# Fitting a nanobody to an aromatic patch on a fatty acid-binding protein

Exposed aromatic rings pose a problem of shape: a binder must cover their broad, greasy faces while accommodating the charges and backbone groups around them. The target here, the fatty acid-binding protein (heart-like isoform X1) from Galleriinae, offered such a site to a nanobody. Every structure and outcome below was computed, and none was measured.

Target sequence: MEEFLGKKYMMTYEENLAEYLSFLGINKSSQSFFIRVEMVFSLHRASNGSYFFKASSQFGDYELSFKPGEEFDDFDFDFRKGRCVITIDGHTMTMIQRSGNGKISKSVMEYYPDKLIVTTTALGFKKIVKRQYTVVQ

Starting nanobody: QVQLVESGGGLVQPGGSLRLSCAASGFTFSSFSMNWYRQVPGQGLEWVTSISTTGFILYADSVKGRFTVSRDNPKSTVSLQMNSLKPEDTGVYYCMALKLGKKIEYHWGQGTQVTVSS

Structure prediction before any mutation:
């Protein structure tokens, strides 16, 4: 993961994302907000050895800290509290999320020098969600 | 103590105008993005508009061109000018203050009713 630290990523492609957000119970107006906000994120390592994501937008910066293999609290797109765990294997992160409404999702994040590919599946959801992020700056 | 108070709601005919105001106290207003949401009967909360700390603005497609958001940091207020109102705009309007960072801080107002009806 070390070679990907500090790289800035912006989503440039998505497939089935709107249907997935609806499956999670997120209304269309809130979905529209997140699609139109220009979010750039990067991965960092803290001095204590944990990781954090930094997500930057026109509305400010958000940080999400985690230690691989340890559960932590996170928020859904509509600020509902959830539980997450992230594991790392080579250039791949796997995130398991349980939302406050009981939905369970798995996201596989594959890091490349010029892009990041995220594939998401969820229990009870029939489609595969794909997001591709391009390295910016 | 943190407080957000909406005002300016009421009953208006279709095509009319209203101006909502949200007065903030108990926090550093200039450090928060300000947001308007509405609750339509039988539906969840719907995002309407957001204005960042630097004045960047987004509108929901359903209100773009009809609504104008503004903020006045010295007075700790955010306002929503609503023109060309439609029955579909009926709902309870809430302002919400959001500060991002290492942890999310947010505060909700109590809401003001807007009714667009003939």
């Amino acid at each position: 993961m070390e070679e990907f630290l500090g790289k800035k990523y912006m989503m440039t492609y998505e497939e089935n994302l709107a249907e997935y957000l609806s499956f999670l119970g997120i209304n269309k107006s809130s979905q529209s907000f997140f699609i139109r906000v220009e979010m750039v994120f990067s991965l960092h390592r803290a001095s204590n050895g944990s990781y954090f994501f930094k997500a930057s937008s026109q509305f400010g910066d958000y940080e999400l800290s985690f230690k691989p293999g340890e559960e932590f609290d996170d928020f859904d797109f509509d600020f509902r509290k959830g539980r997450c765990v992230i594991t790392i294997d080579g250039h791949t992160m796997t995130m398991i999320q349980r939302s406050g409404n009981g939905k369970i999702s798995k996201s596989v994040m594959e890091y490349y020098p010029d892009k990041l590919i995220v594939t998401t599946t969820a229990l009870g959801f029939k489609k595969i969600v794909k997001r591709q992020y391009t390295v910016v700056q | 103590q943190v407080q957000l108070v909406e005002s300016g709601g009421g009953l208006v005919q279709p095509g009319g105008s209203l101006r909502l105001s949200c007065a903030a106290s108990g926090f550093t207003f200039s450090s928060f993005s300000m947001n308007w949401y509405r609750q339509v009967p039988g539906q969840g909360l719907e995002w309407v508009t957001s204005i960042s700390t630097t004045g960047f603005i987004l509108y929901a497609d359903s209100v773009k061109g009809r609504f104008t958001v503004s903020r006045d940091n010295p007075k700790s207020t955010v306002s929503l000018q609503m023109n060309s109102l439609k029955p579909e705009d009926t709902g309870v309007y809430y302002c919400m203050a959001l500060k991002l960072g290492k942890k999310i801080e947010y505060h909700w107002g109590q809401g003001t009713q807007v009714t667009v009806s003939s």

Numbering runs sequentially along each chain and follows no antibody scheme. Each round altered the parent sequence, meaning the best design up to that point.

## Round 1: S50E

The binder's Ser50, in CDR2, rested against target Phe59. Modelling S50E suggested severely impaired binding. No reliable pose emerged, perhaps because a charged carboxylate is costly to bury beside a phenyl ring.

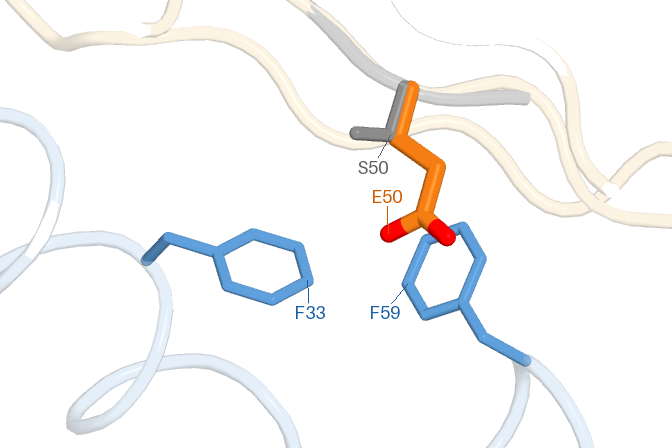
S50E laid onto the parent's pose near target Phe33 and Phe59, with the old side chain gray, the new one orange and target residues blue. The close-ups each come from a single predicted structure, whose polar contacts are dashed; the discussion ignores those that don't recur across predictions.

## Round 2: F56S+Y59D

In CDR2, Phe56 touched target Gln58 and Phe59, while Tyr59 made a backbone hydrogen bond to target Arg36. Versus the parent sequence, F56S+Y59D was predicted to bind far worse. The complex was uncertain, and neither swap could be blamed alone.

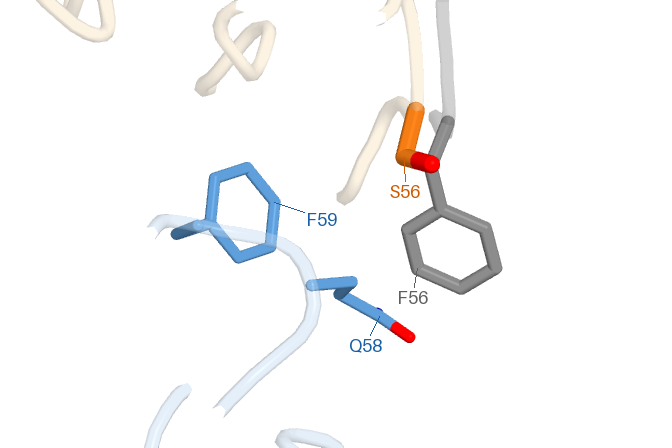
F56S beside target Gln58 and Phe59.

## Round 3: Y59R+K102Y

This pair replaced binder Tyr59, the partner of target Arg36, and CDR3's Lys102, which lay against target Glu63. The variant's affinity was estimated to be far below the parent's. With no dependable pose, the cause stayed unresolved.

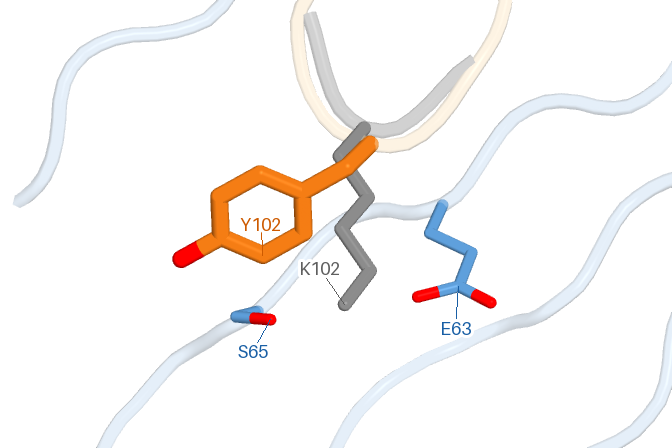
K102Y beside target Glu63 and Ser65.

## Round 4: F56I

Isoleucine replaced the binder's Phe56 ring, which met target Gln58 and Phe59. The prediction in short: much worse binding. The nanobody could not be placed confidently, hinting that hydrophobicity alone was insufficient here.

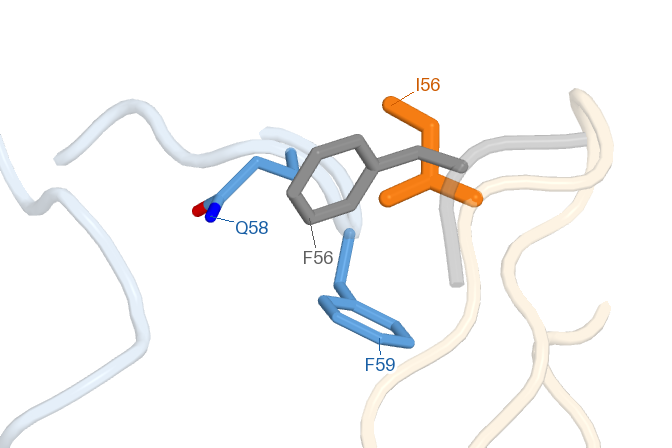
F56I near target Gln58 and Phe59.

## Round 5: F56R

F56R exchanged the same ring, next to target Gln58 and Phe59, for a flexible cation. Computed binding deteriorated sharply. Arginine can stack on aromatic rings, but no convincing arrangement appeared.

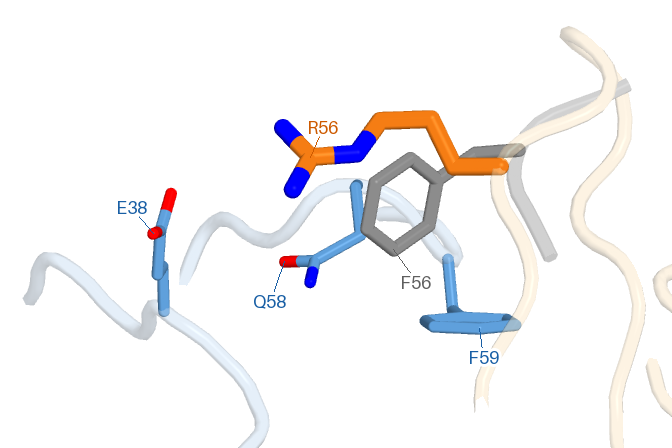
F56R with target Glu38, Gln58 and Phe59.

## Round 6: F56L

Leucine took over from binder Phe56 opposite target Gln58 and Phe59. As modelled, the swap greatly weakened binding and left the pose uncertain. Since isoleucine fared similarly, the flat aromatic face probably mattered.

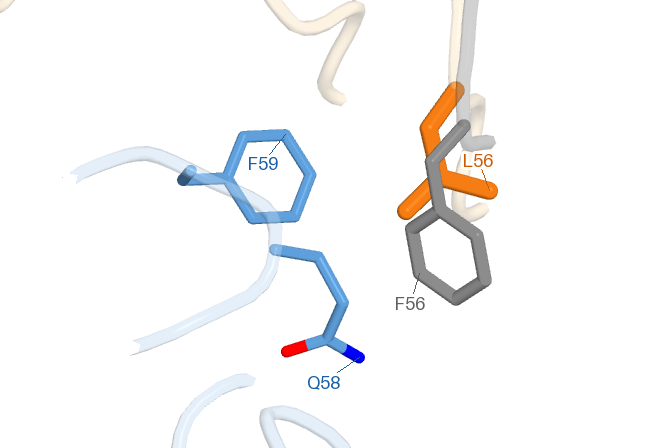
F56L alongside target Gln58 and Phe59.

## Round 7: S33I

CDR1's Ser33 only grazed target Phe59. Versus the parent sequence, still the starting design, S33I was predicted to bind better, and it was carried forward.

Binder Ile33 now pressed against that ring, and binder Tyr106 gained contact with target Phe75. A larger, nonpolar side chain plausibly filled space that serine had left open.

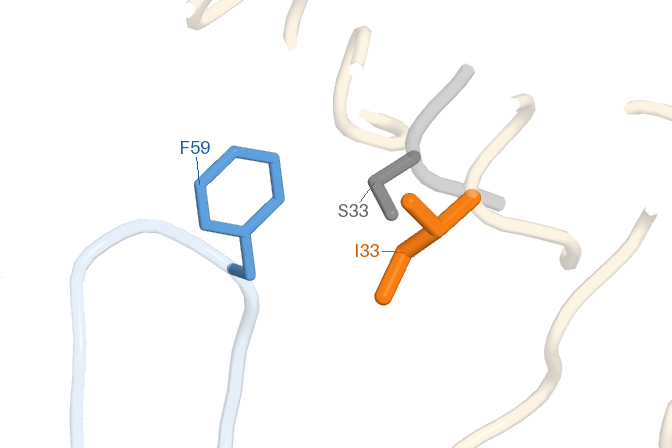
S33I next to target Phe59.

## Round 8: L58P

CDR2's Leu58 lay across target Phe33, Val37 and Phe59. Estimated affinity for L58P fell far below that of the new parent. Proline kept both rings but lost Val37, and its constrained backbone, lacking an amide hydrogen, may also have strained CDR2.

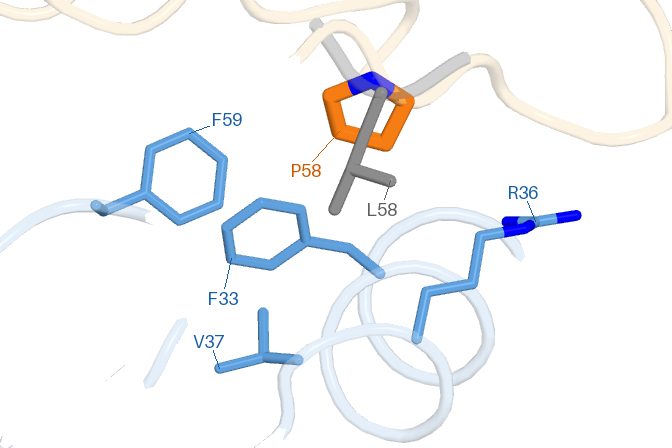
L58P among target Phe33, Arg36, Val37 and Phe59.

## Round 9: I33L+S52W

Binder Ile33 and Ser52 both bordered target Phe59. The forecast for I33L+S52W: much poorer binding. No trustworthy pose was found. Tryptophan may have crowded the ring, although its effect was not separated from leucine's.

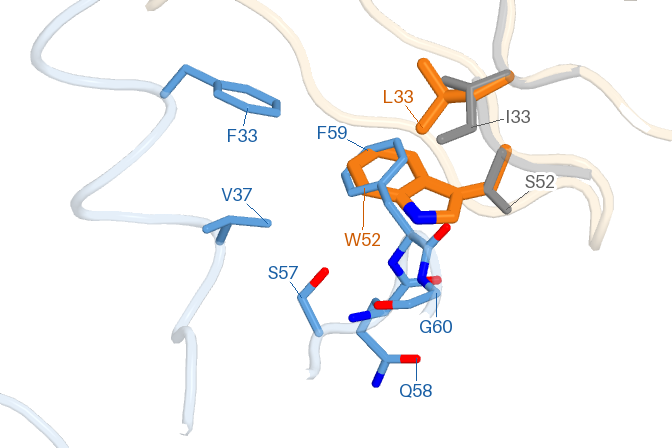
I33L+S52W laid onto the parent's pose, near target residues including Gln58, Phe59 and Gly60.

## Round 10: L100Y

CDR3's Leu100 lightly brushed target Phe59, Gly60 and Asp61. With L100Y, predicted binding dropped steeply. The placement was unreliable, so a poor fit of bulky tyrosine against this target loop is only a guess.

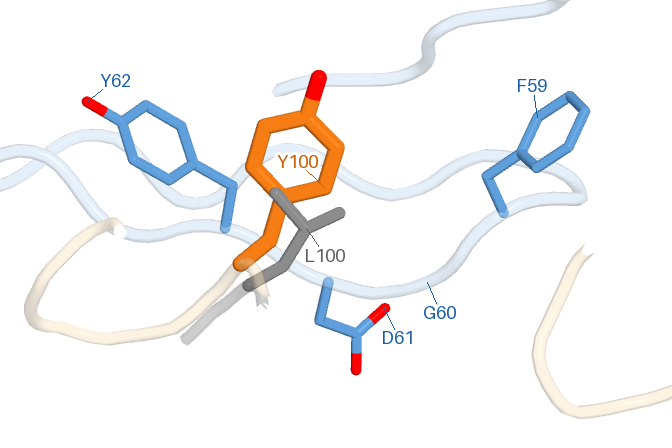
L100Y by target Phe59, Gly60, Asp61 and Tyr62.

## Round 11: S50I+L100V

Binder Ser50 touched target Phe59, and binder Leu100 skimmed the same loop. Modelled together, S50I+L100V appeared to damage binding badly, and no clear pose remained. Adding grease near Phe59 was apparently no general solution, though either swap could have been responsible.

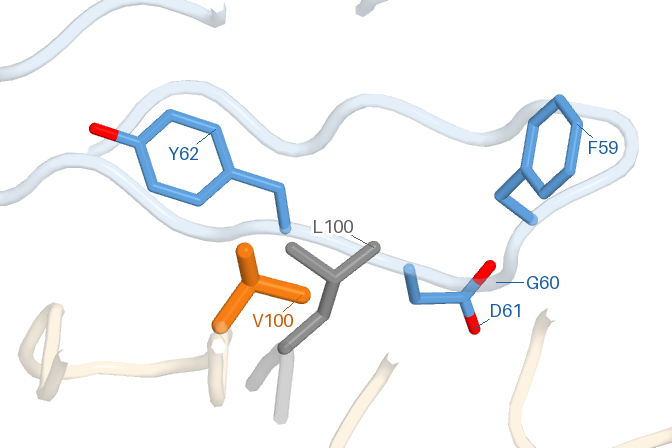
L100V by target Phe59, Gly60, Asp61 and Tyr62.

## Round 12: I33V+I104L

Binder Ile33 met target Phe59, while CDR3's Ile104 met target Tyr62 and Phe75. Compared with the parent sequence, I33V+I104L was expected to bind better, and both swaps were kept.

Valine retained the Phe59 contact, and leucine added target Phe79 to isoleucine's partners. Elsewhere, binder Leu100 settled onto target Phe59, while binder Leu58 lost target Val37. Fuller coverage of the rings may explain the gain, but neither swap was tested alone.

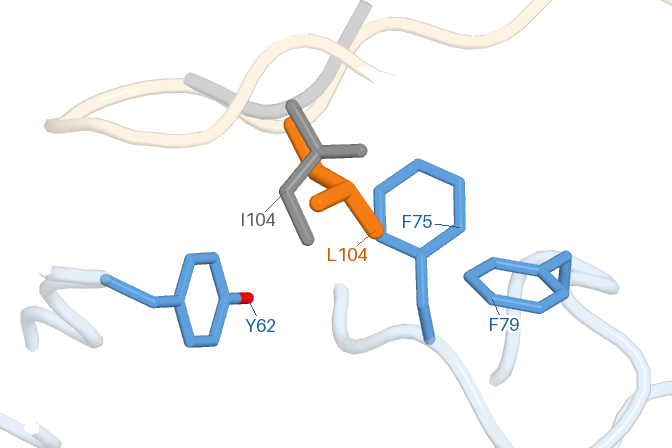
I104L with target Tyr62, Phe75 and Phe79.

## Round 13: L104K

Binder Leu104 sat among target Tyr62, Phe75 and Phe79. The L104K variant's affinity was estimated to be lower than the parent's. Lysine kept Tyr62 and Phe75 but lost Phe79, which binder Trp108 picked up. Its methylenes probably mimicked leucine in part, while its charge suited the cluster poorly.

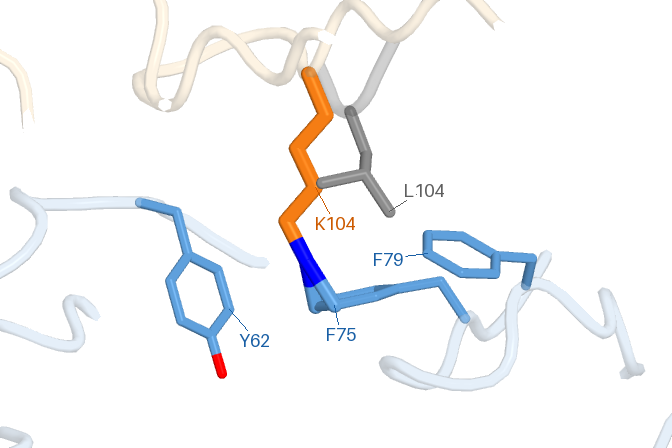
L104K with target Tyr62, Phe75 and Phe79.

## Round 14: L58V

Binder Leu58 now touched target Phe33 and Phe59. The computed verdict on L58V: likely weaker binding. Valine kept both and regained target Val37, so the contacts alone did not explain the decline.

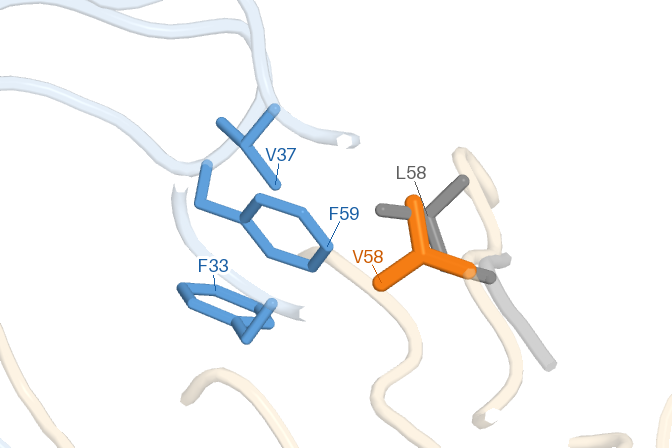
L58V near target Phe33, Val37 and Phe59.

## Round 15: I51V

CDR2's Ile51 made only glancing contact with target Phe59. With I51V, predicted binding held about steady, and the parent sequence was retained. Valine was equally peripheral, suggesting that the missing methyl group contributed little.

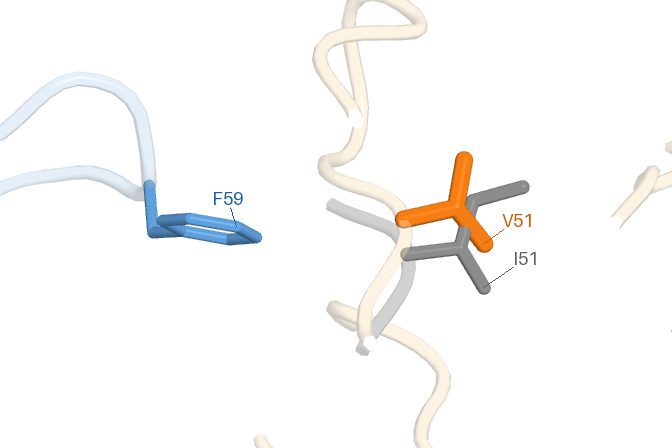
I51V near target Phe59.

## Round 16: L58M

Methionine replaced binder Leu58 against target Phe33 and Phe59. In the model, this enhanced binding, and the variant became the parent sequence.

Met58 kept both rings and also reached target Arg36 and Val37. Its longer, unbranched chain probably followed this surface better than leucine, valine or proline could.

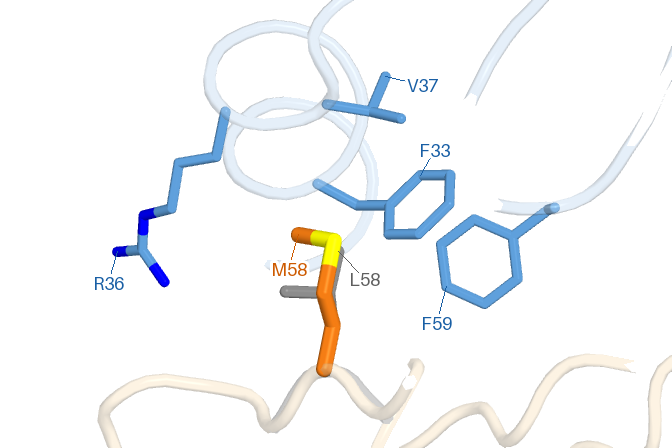
L58M among target Phe33, Arg36, Val37 and Phe59.

## Round 17: F56R

F56R recurred in the updated parent, where binder Phe56 still covered target Gln58 and Phe59. Against that sequence, it was predicted to bind far worse. Arginine held Gln58 but lost Phe59, supporting the inference that ring-to-ring contact was important.

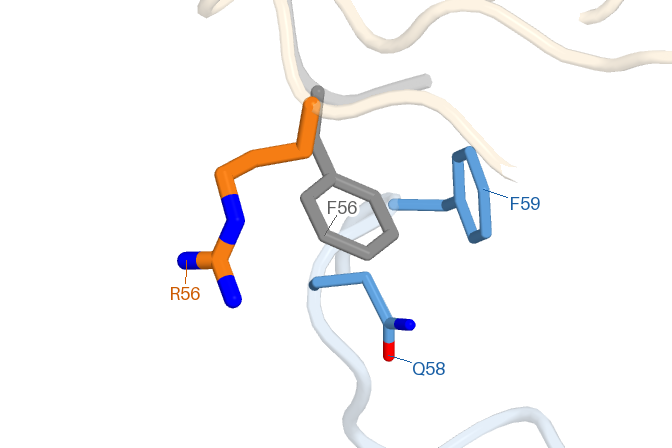
F56R beside target Gln58 and Phe59.

## Round 18: M58L+K102F

Binder Met58 spanned target Phe33, Arg36, Val37 and Phe59, and binder Lys102 adjoined target Glu63. Affinity for M58L+K102F was estimated to be far lower than the parent's.

Leucine gave up Arg36 and Val37, while phenylalanine still touched Glu63. Undoing the methionine swap likely accounted for part of the loss, and removing a positive charge beside glutamate may have added to it.

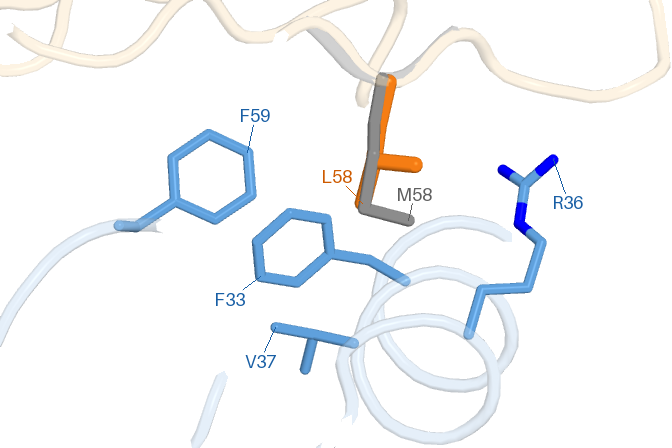
M58L among target Phe33, Arg36, Val37 and Phe59.

## The resulting design: S33V+L58M+I104L

The best design came from round 16. It had a confidently modelled interface and was predicted to bind far better than the start.

Final nanobody: QVQLVESGGGLVQPGGSLRLSCAASGFTFSSFVMNWYRQVPGQGLEWVTSISTTGFIMYADSVKGRFTVSRDNPKSTVSLQMNSLKPEDTGVYYCMALKLGKKLEYHWGQGTQVTVSS

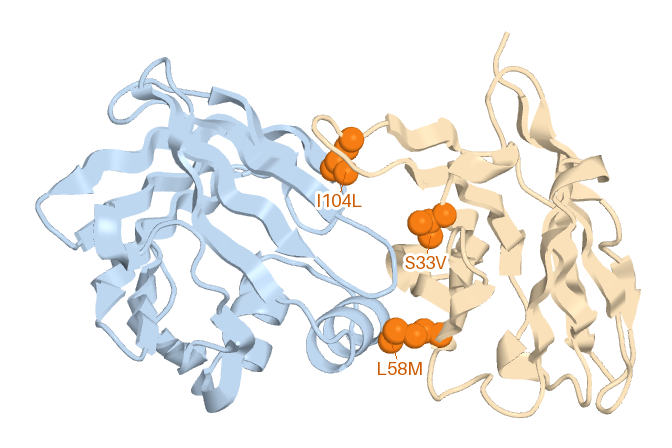
The whole final complex, with the target pale blue, the binder pale orange and the S33V+L58M+I104L side chains as orange spheres.

## What this target wants from a binder

The predictions favored a close-fitting collar around target Phe59. On the binder, that meant an aromatic ring at 56, a branched hydrophobe such as valine or isoleucine at 33, and a flexible methionine at 58 that also reached the target's helix. Small Ser50 and Ser52, with Leu100, completed the collar.

At the target's Tyr62, Phe75 and Phe79 cluster, they favored nonpolar cover. In the final binder, Leu104 met Tyr62 and Phe75, Tyr106 met Phe75 and Phe79, and Met96 and Leu98 also lay against Phe79.

Polar links framed these patches in both the starting and final models, though their importance went untested. Binder Leu45 and Trp47 made backbone hydrogen bonds to target Asn27 and Ser29, binder Gly101 paired with the backbone of target Asp61 and Glu63, and the binder's own Asp61 formed a salt bridge with target Arg36.

The predictions argued against replacing binder Phe56 with a nonaromatic residue, and against glutamate at 50, proline or valine at 58, tyrosine at 100 and lysine at 104. They also disfavored bulky hydrophobes at 50 or 52, charges at 59 and aromatics at 102, but that evidence came only from paired swaps.